Binding a Hydrophobic Patch and an Open Loop on a DUF6036 Protein

A site that combines nonpolar side chains, accessible backbone and positive charge poses a problem of balance, because a binder must bury the nonpolar surface without stranding polar groups away from water. The DUF6036 domain-containing protein from Actinomycetota presented such a site to a 63-residue helical minibinder. All structures and outcomes here came from a structure prediction model, and real binding may differ.

Target sequence: MTFDPARVFATLERHGVDYVTIGAFAVIAHGYVRATADIDLVARQDRDNLERLAAAFAELRARRRGVDAHLLDIDPTDPDTLANGASFTLDTDAGPVDCLTDVPGADDYPSLRSRAVETTAAGVTIRVVGLADLIRMKRASGRPQDLRDIANLSPPPDSSP

Starting binder: MRDRQAYIDGFLFSFKIVYPDVTPADLERLRAAAEQFLRDNPDIDDEDEAQRLFDRIMAEFRQ

Folding the sequences together gives this model.
Amino acid sequence: MTFDPARVFATLERHGVDYVTIGAFAVIAHGYVRATADIDLVARQDRDNLERLAAAFAELRARRRGVDAHLLDIDPTDPDTLANGASFTLDTDAGPVDCLTDVPGADDYPSLRSRAVETTAAGVTIRVVGLADLIRMKRASGRPQDLRDIANLSPPPDSSP
Amino acid sequence: MRDRQAYIDGFLFSFKIVYPDVTPADLERLRAAAEQFLRDNPDIDDEDEAQRLFDRIMAEFRQ
Repeated sequence: MTFDPARVFATLERHGVDYVTIGAFAVIAHGYVRATADIDLVARQDRDNLERLAAAFAELRARRRGVDAHLLDIDPTDPDTLANGASFTLDTDAGPVDCLTDVPGADDYPSLRSRAVETTAAGVTIRVVGLADLIRMKRASGRPQDLRDIANLSPPPDSSP
Repeated sequence: MRDRQAYIDGFLFSFKIVYPDVTPADLERLRAAAEQFLRDNPDIDDEDEAQRLFDRIMAEFRQ
């Protein structure tokens, strides 16, 4: 499976999905290059947006990661499934995407969205969580990588080769 | 490391976000360096260790 972040973000944009990227791509958007193999996002939970998200996931042929079909009958391309309040770890034709709820340290979605910032790569607009919100979420999570991300995001390194 | 290709693809995309003026030739050099580092370190299964290797590629590349 290839990882094509540009295709994921372009598909979300074409379907008009109201979302914010968190995690590693938000760190990247704020200036710290990170290797990552998936996209983490939070989406507005209103029904109309979940229908658009489901349509985008259907275009990407999203399915739950590592799940035998006979054990779980969960369809991330069904808005009813997306509305159940759970986080989903998905494989798509463009790579792994995690759709998260109840993120520690995150404000409500309208607040996160109002402070979100946009960046562009490969002709694609990417919406990411604002820096203060990102730091707050990483402090609440508190894992070693999260603390390193905080260190790399405040103050910018004044380095010369 | 789960999917080495996915990590390289994500690394290169993240580079384009941070350095939007990067040329296709520089991206090709960066991909080759990343692929070589991962071949030279087949036992890496820790994302933090992989990130430290990519940080070294970044520092050298900016020269």

The binder's first helix lay against hydrophobic target residues including Phe25, Ile28 and Ile126. Its first and third helices both met the target loop from Gly31 to Ala37, and the third also reached target Arg148. Every mutation was made in the binder, and each variant was compared with the baseline, the best design up to that point.

1. The change was K16M/M58I, and the predicted hold on the target was tighter. On the first helix, Lys16 had only grazed target Ala121 and Ala122, whereas Met16 packed against Ala122. On the third, Ile58 kept methionine's contact with target Val33. An uncharged chain plausibly suited the alanines better, although either mutation could have supplied the gain. Both entered the baseline.

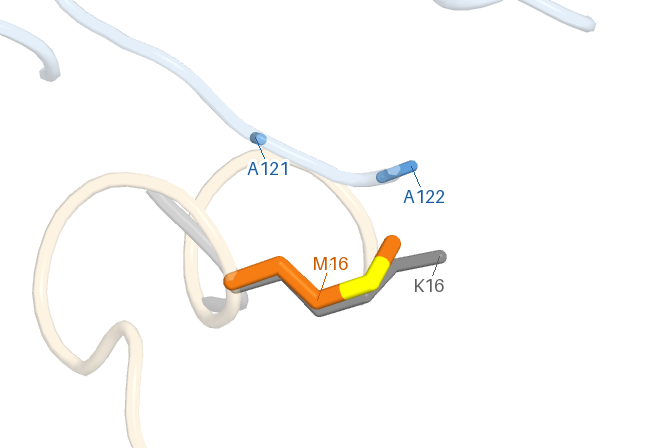
K16M beside target Ala121 and Ala122, with the old side chain gray, the new one orange and target residues blue. Each close-up shows one of several predicted models, with close polar atoms joined by dashes; the text goes by what most predictions agree on, which may be fewer bonds.

2. Once G10S/D48Y was introduced, the modelled binding weakened. Ser10 made closer contact than glycine had, meeting target Phe3 and Ala35 and hydrogen bonding to the backbone of Thr36. However, Tyr48 lay against target Arg148 without aspartate's salt bridge, while binder Asp9 lost target Phe3 and binder Phe11 lost target Ala35. These losses may have outweighed the new bond, and the variant was dropped.

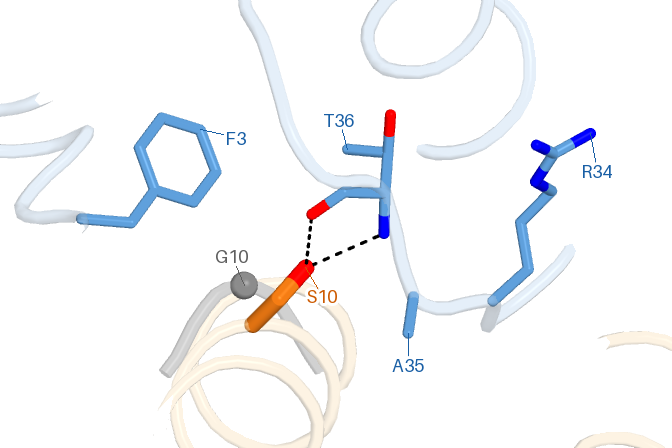
G10S with target Phe3, Arg34, Ala35 and Thr36.

3. Consider D9N/S14A, which improved predicted binding. Asn9 kept aspartate's hydrogen bond to the backbone of target Phe3, though not its packing. Ala14 still rested on target Ile28 but gave up serine's bond to the backbone of Arg34. Shedding a charge or a hydroxyl may have made burial cheaper, and alanine also favors helices. The pair was carried forward.

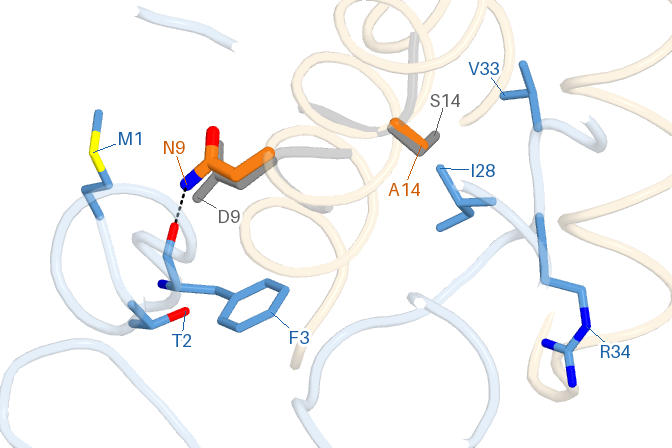
S14A and D9N near target Phe3, Ile28, Val33 and Arg34.

4. In a word, the prediction for R31K/L38F was better. Both positions lay on the second helix, and neither touched the target steadily before or after. The contacts did not explain the gain, though an effect on the binder's own fold was possible. This variant became the baseline.

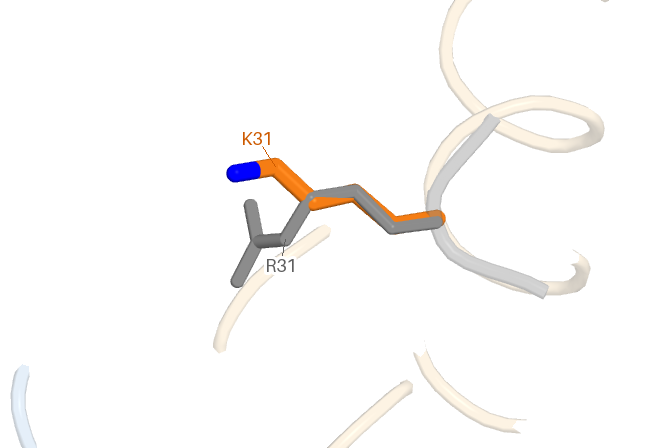
R31K, with no target residue close enough to draw.

5. With A33K/I44V, the computed hold was neither appreciably tighter nor looser. Binder position 33, on the second helix, gained a charge, and position 44, in the following loop, lost a carbon. Neither engaged the target in either form, and the baseline stood.

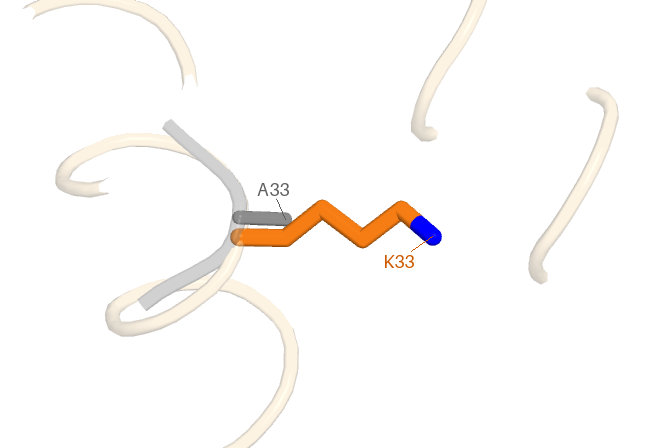
A33K, with no target residue nearby.

6. Introducing F54I/R62E gave a weaker binder in the model. Ile54, on the third helix, still packed against target Ala35, and position 62 made no steady contact with either charge. The contacts offered no clear explanation, but isoleucine may have been a poor substitute for a broad, flat ring. Neither mutation was kept.

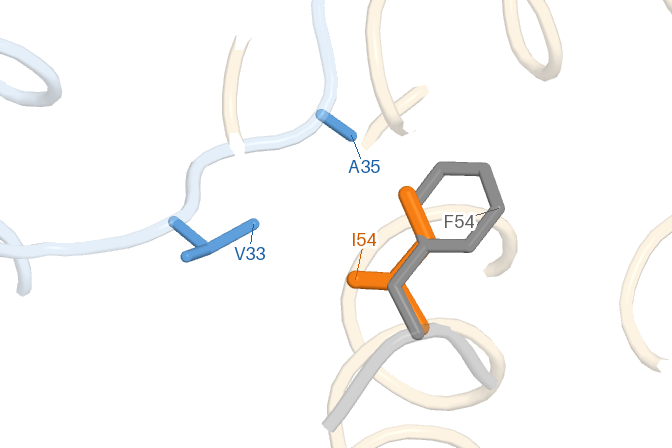
F54I beside target Val33 and Ala35.

7. The pair D43G/E49A tended to leave predicted binding alone. It removed negative charges from a binder loop and the third helix, at positions that lacked steady target contact both before and after. The baseline was unchanged.

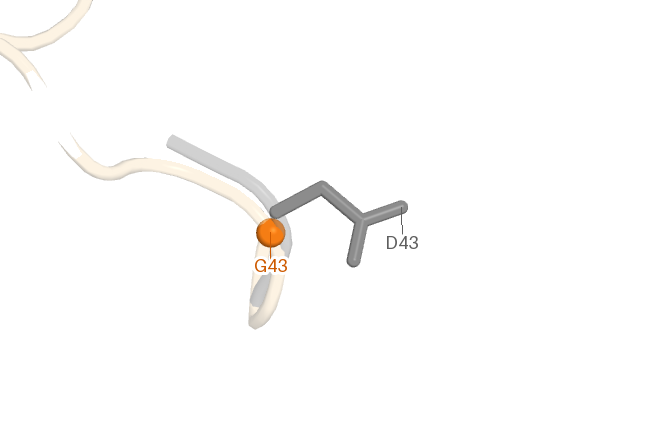
D43G, with no target residue within drawing range.

8. For N9D/I58M, the computed verdict was worse. Both positions reverted to their starting residues. Asp9 kept the bond to the backbone of target Phe3 and regained packing there, while Met58 met target Val33 as isoleucine had. The contacts did not account for the decline, but it suggested that Asn9, Ile58 or both were useful, and they stayed.

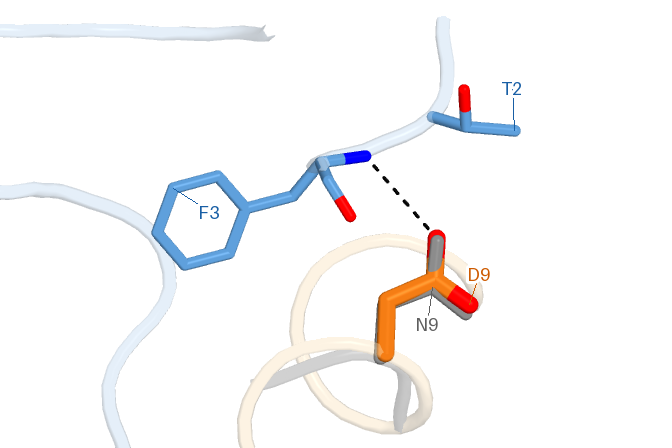
N9D beside target Thr2 and Phe3.

9. The mutations A14G/D48A loosened the predicted hold. Without alanine's methyl group, Gly14 only brushed target Ile28, and Ala48 could not maintain the salt bridge to target Arg148. Binder Glu47 also lost the salt bridge to target Arg34 that it made in the baseline. Poorer packing and lost charge pairing were both plausible causes, and the variant was discarded.

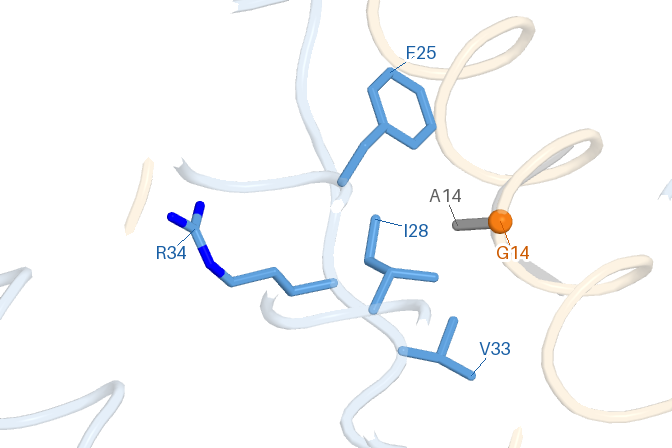
A14G near target Phe25, Ile28, Val33 and Arg34.

10. Once D3L/F13R was in place, the binder was expected to be far weaker. Phe13 had nestled among target Pro5, Ala6, Phe9, Phe25, Ala121 and Ile126. Arg13 retained only Pro5 of these, turning to target Phe3 and bonding to its backbone, while binder Tyr7 lost the target loop. Leu3 gave up merely a glancing contact with target Met1, so the likelier cause was a charged group replacing the ring in a hydrophobic pocket. The baseline remained.

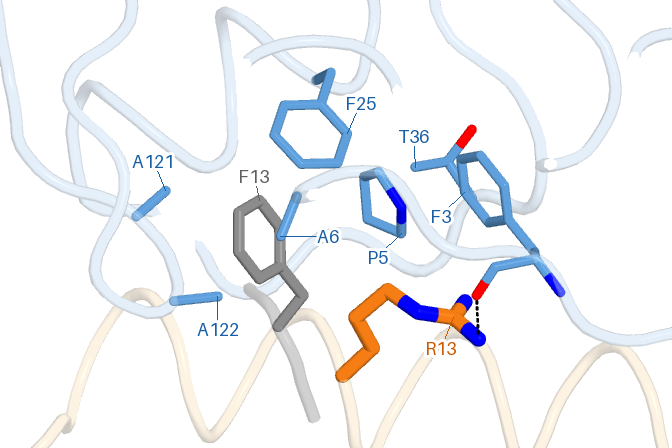
F13R with target Phe3, Pro5, Ala6, Phe25 and Ala121.

11. The substitutions E47D/F54H greatly worsened modelled binding. Asp47, shorter than glutamate, lost both the salt bridge to target Arg34 and the packing on Ala35. His54 left target Ala35 for Val33, bonding to its backbone, and binder Gln51 lost its hydrogen bonds to the backbone of both residues. The new bond apparently could not repay the disrupted network, and the pair was rejected.

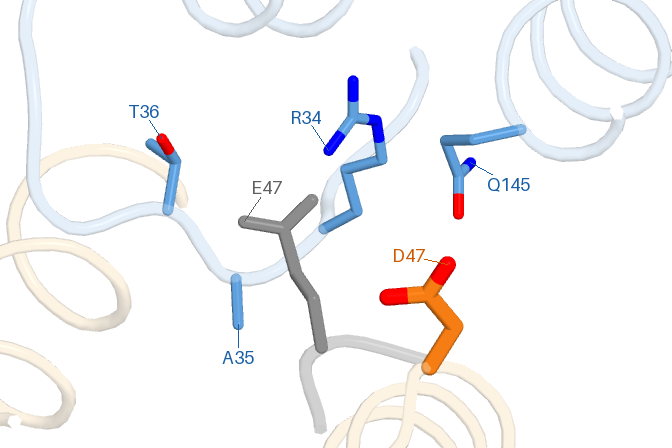
E47D near target Arg34, Ala35, Thr36 and Gln145.

12. The prediction for F13T/A14L was much worse. The model could not place this variant reliably, so its contacts were unknown. Threonine was probably too small for the pocket that Phe13 had filled, and leucine may have been too bulky where Ala14 had met target Ile28. Neither was adopted.

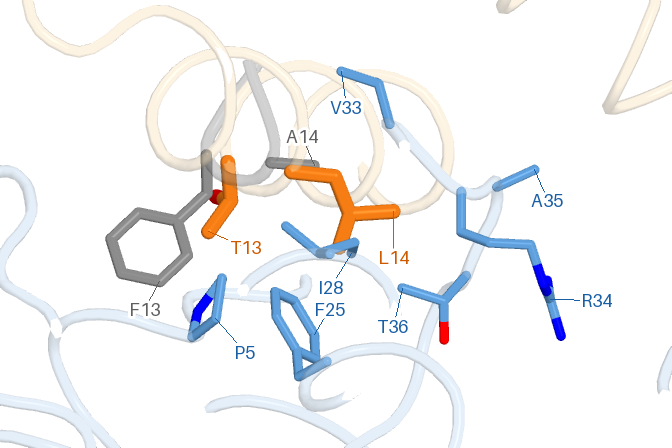
F13T and A14L near target Pro5, Phe25 and Ile28, with the variant laid onto the earlier design's pose.

13. Under F11I/Y19D, the computed hold was far looser. Phe11, on the first helix, and Tyr19, just beyond it, had both packed against target Val33. Ile11 moved to target Ala35, Asp19 made no steady contact, and binder Glu47 lost its bridge to target Arg34. Uncovering the nonpolar valine was a likely cost, and the baseline kept both rings.

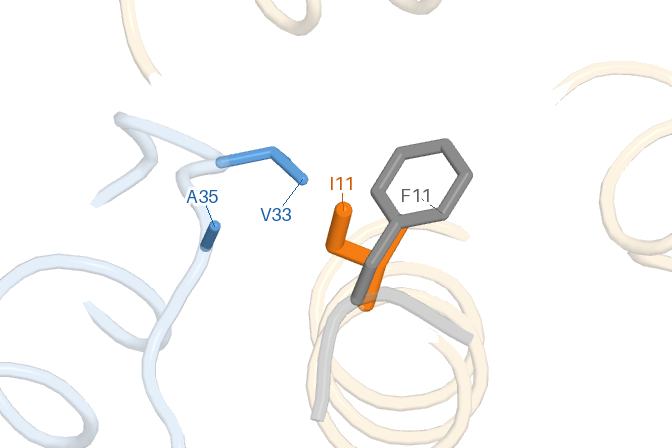
F11I beside target Val33 and Ala35.

14. With A50M/F54A introduced, predicted affinity fell sharply. Ala54 no longer reached target Ala35, and Met50, at a position previously out of contact, only skimmed it. Binder Glu47 again lost target Arg34 and Ala35. Bulk added one helical turn away seemingly could not replace the ring, and the variant was set aside.

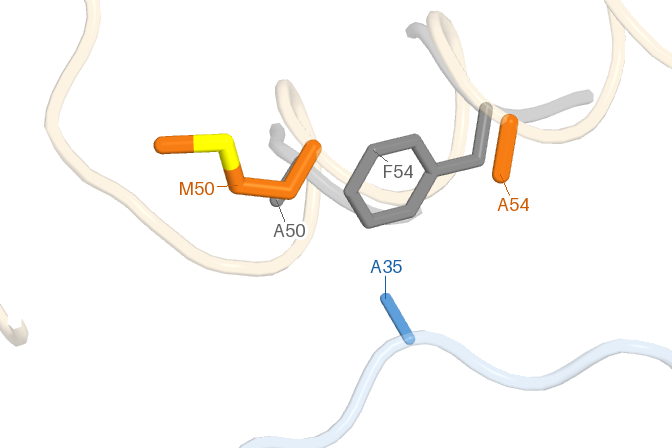
F54A and A50M beside target Ala35.

15. Consider next A6D/D48E, which left expected binding about the same. Where Ala6 had made only faint contact, Asp6 packed against target Phe3 and bonded to its backbone. Glu48 preserved the salt bridge to target Arg148. The added bond may only have offset the cost of taking a carboxylate out of water. The baseline was retained.

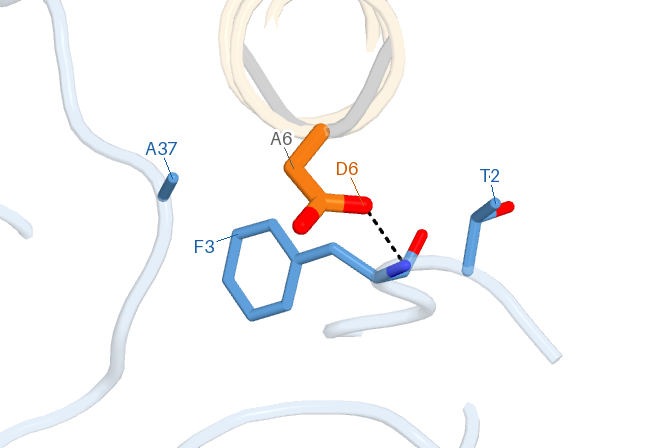
A6D near target Thr2, Phe3 and Ala37.

16. M16K/F54L was, by prediction, far worse. Lys16 surrendered methionine's packing on target Ala122, and Leu54 scarcely reached target Ala35. Binder Tyr7 lost target Ala37, and binder Glu47 lost its salt bridge. Every replacement of Phe54 had accompanied a decline, suggesting a need for that ring, although none was tested alone. Met16 and Phe54 stayed.

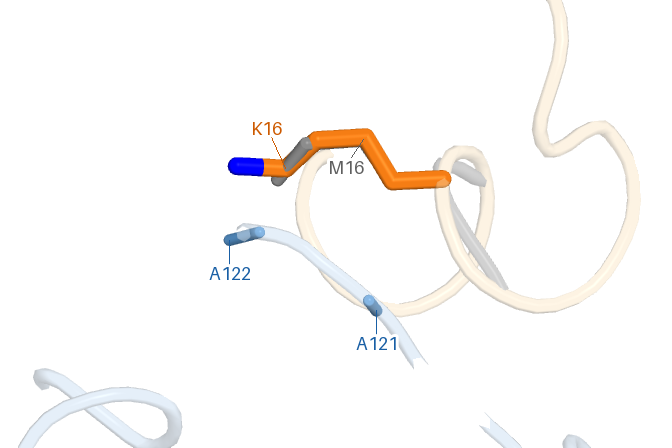
M16K beside target Ala121 and Ala122.

17. The change N9Q/Q51V left the modelled hold much looser. The longer Gln9 touched target Phe3 without asparagine's backbone bond. Val51 still packed against target Arg34 but had no amide to bond with the backbone of Val33 and Ala35, and binder Glu47 lost its bridge. Leaving backbone groups unpaired was probably costly, and the variant was dropped.

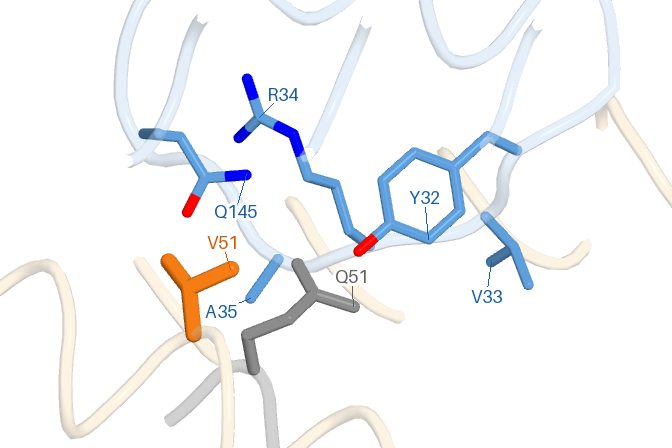
Q51V near target Tyr32, Val33, Arg34 and Ala35.

18. Once Y7F/Y19M was introduced, the binder was predicted to be far weaker. Phe7 kept tyrosine's packing on target Ala35, Thr36 and Ala37, whereas Met19 lost target Val33. This pointed to Tyr19, which aspartate had also failed to replace, although a role for the Tyr7 hydroxyl could not be excluded. Both tyrosines were retained.

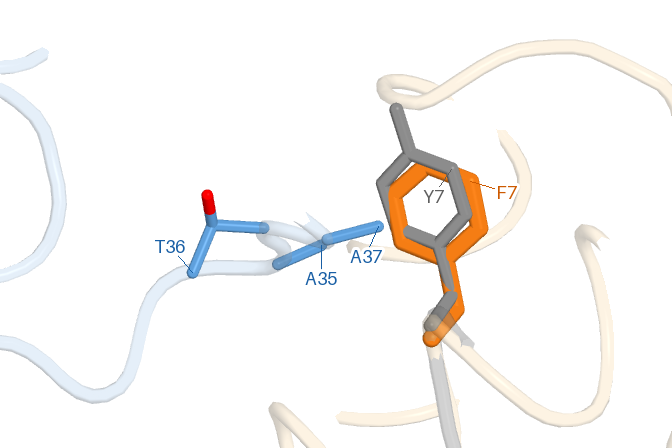
Y7F beside target Ala35, Thr36 and Ala37.

The best design was variant 4, which carried D9N/S14A/K16M/R31K/L38F/M58I. It had a confidently modelled interface and was predicted to bind far better than the starting design.

Final binder: MRDRQAYINGFLFAFMIVYPDVTPADLERLKAAAEQFFRDNPDIDDEDEAQRLFDRIIAEFRQ

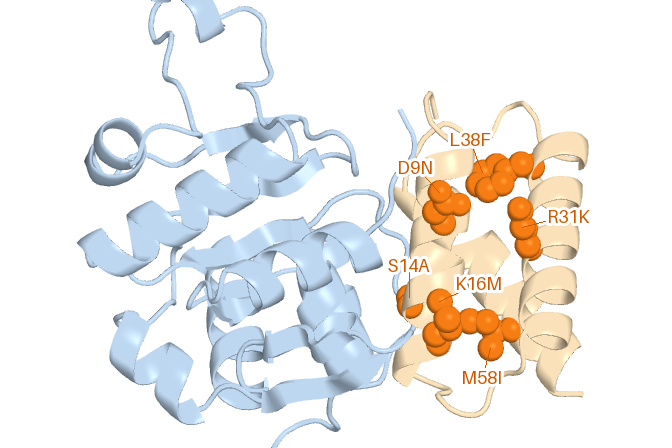
The final complex, with the target pale blue, the binder pale orange and side chains that differ from the start shown as orange spheres.

For this target, the predictions favored a hydrophobic first helix, with binder Phe13 filling the pocket, Ile17 beside it, a small alanine at 14 and methionine at 16. They also favored nonpolar cover for the target loop, with binder Phe11, Val18, Tyr19 and Ile58 around target Val33, and binder Tyr7 and Phe54 against target Ala35. The preferred polar groups were amides at binder positions 9 and 51, paired with target backbone, and acids at 47 and 48, paired with target Arg34 and Arg148. Glutamate appeared necessary at 47, whereas either acid served at 48.

Since mutations came in pairs, these individual preferences remained inferences. The predictions argued against putting charge in the pocket, replacing the rings at binder positions 13, 19 and 54, using glycine or a bulky residue at 14, and gaining a hydrogen bond at the expense of existing packing or charge pairs.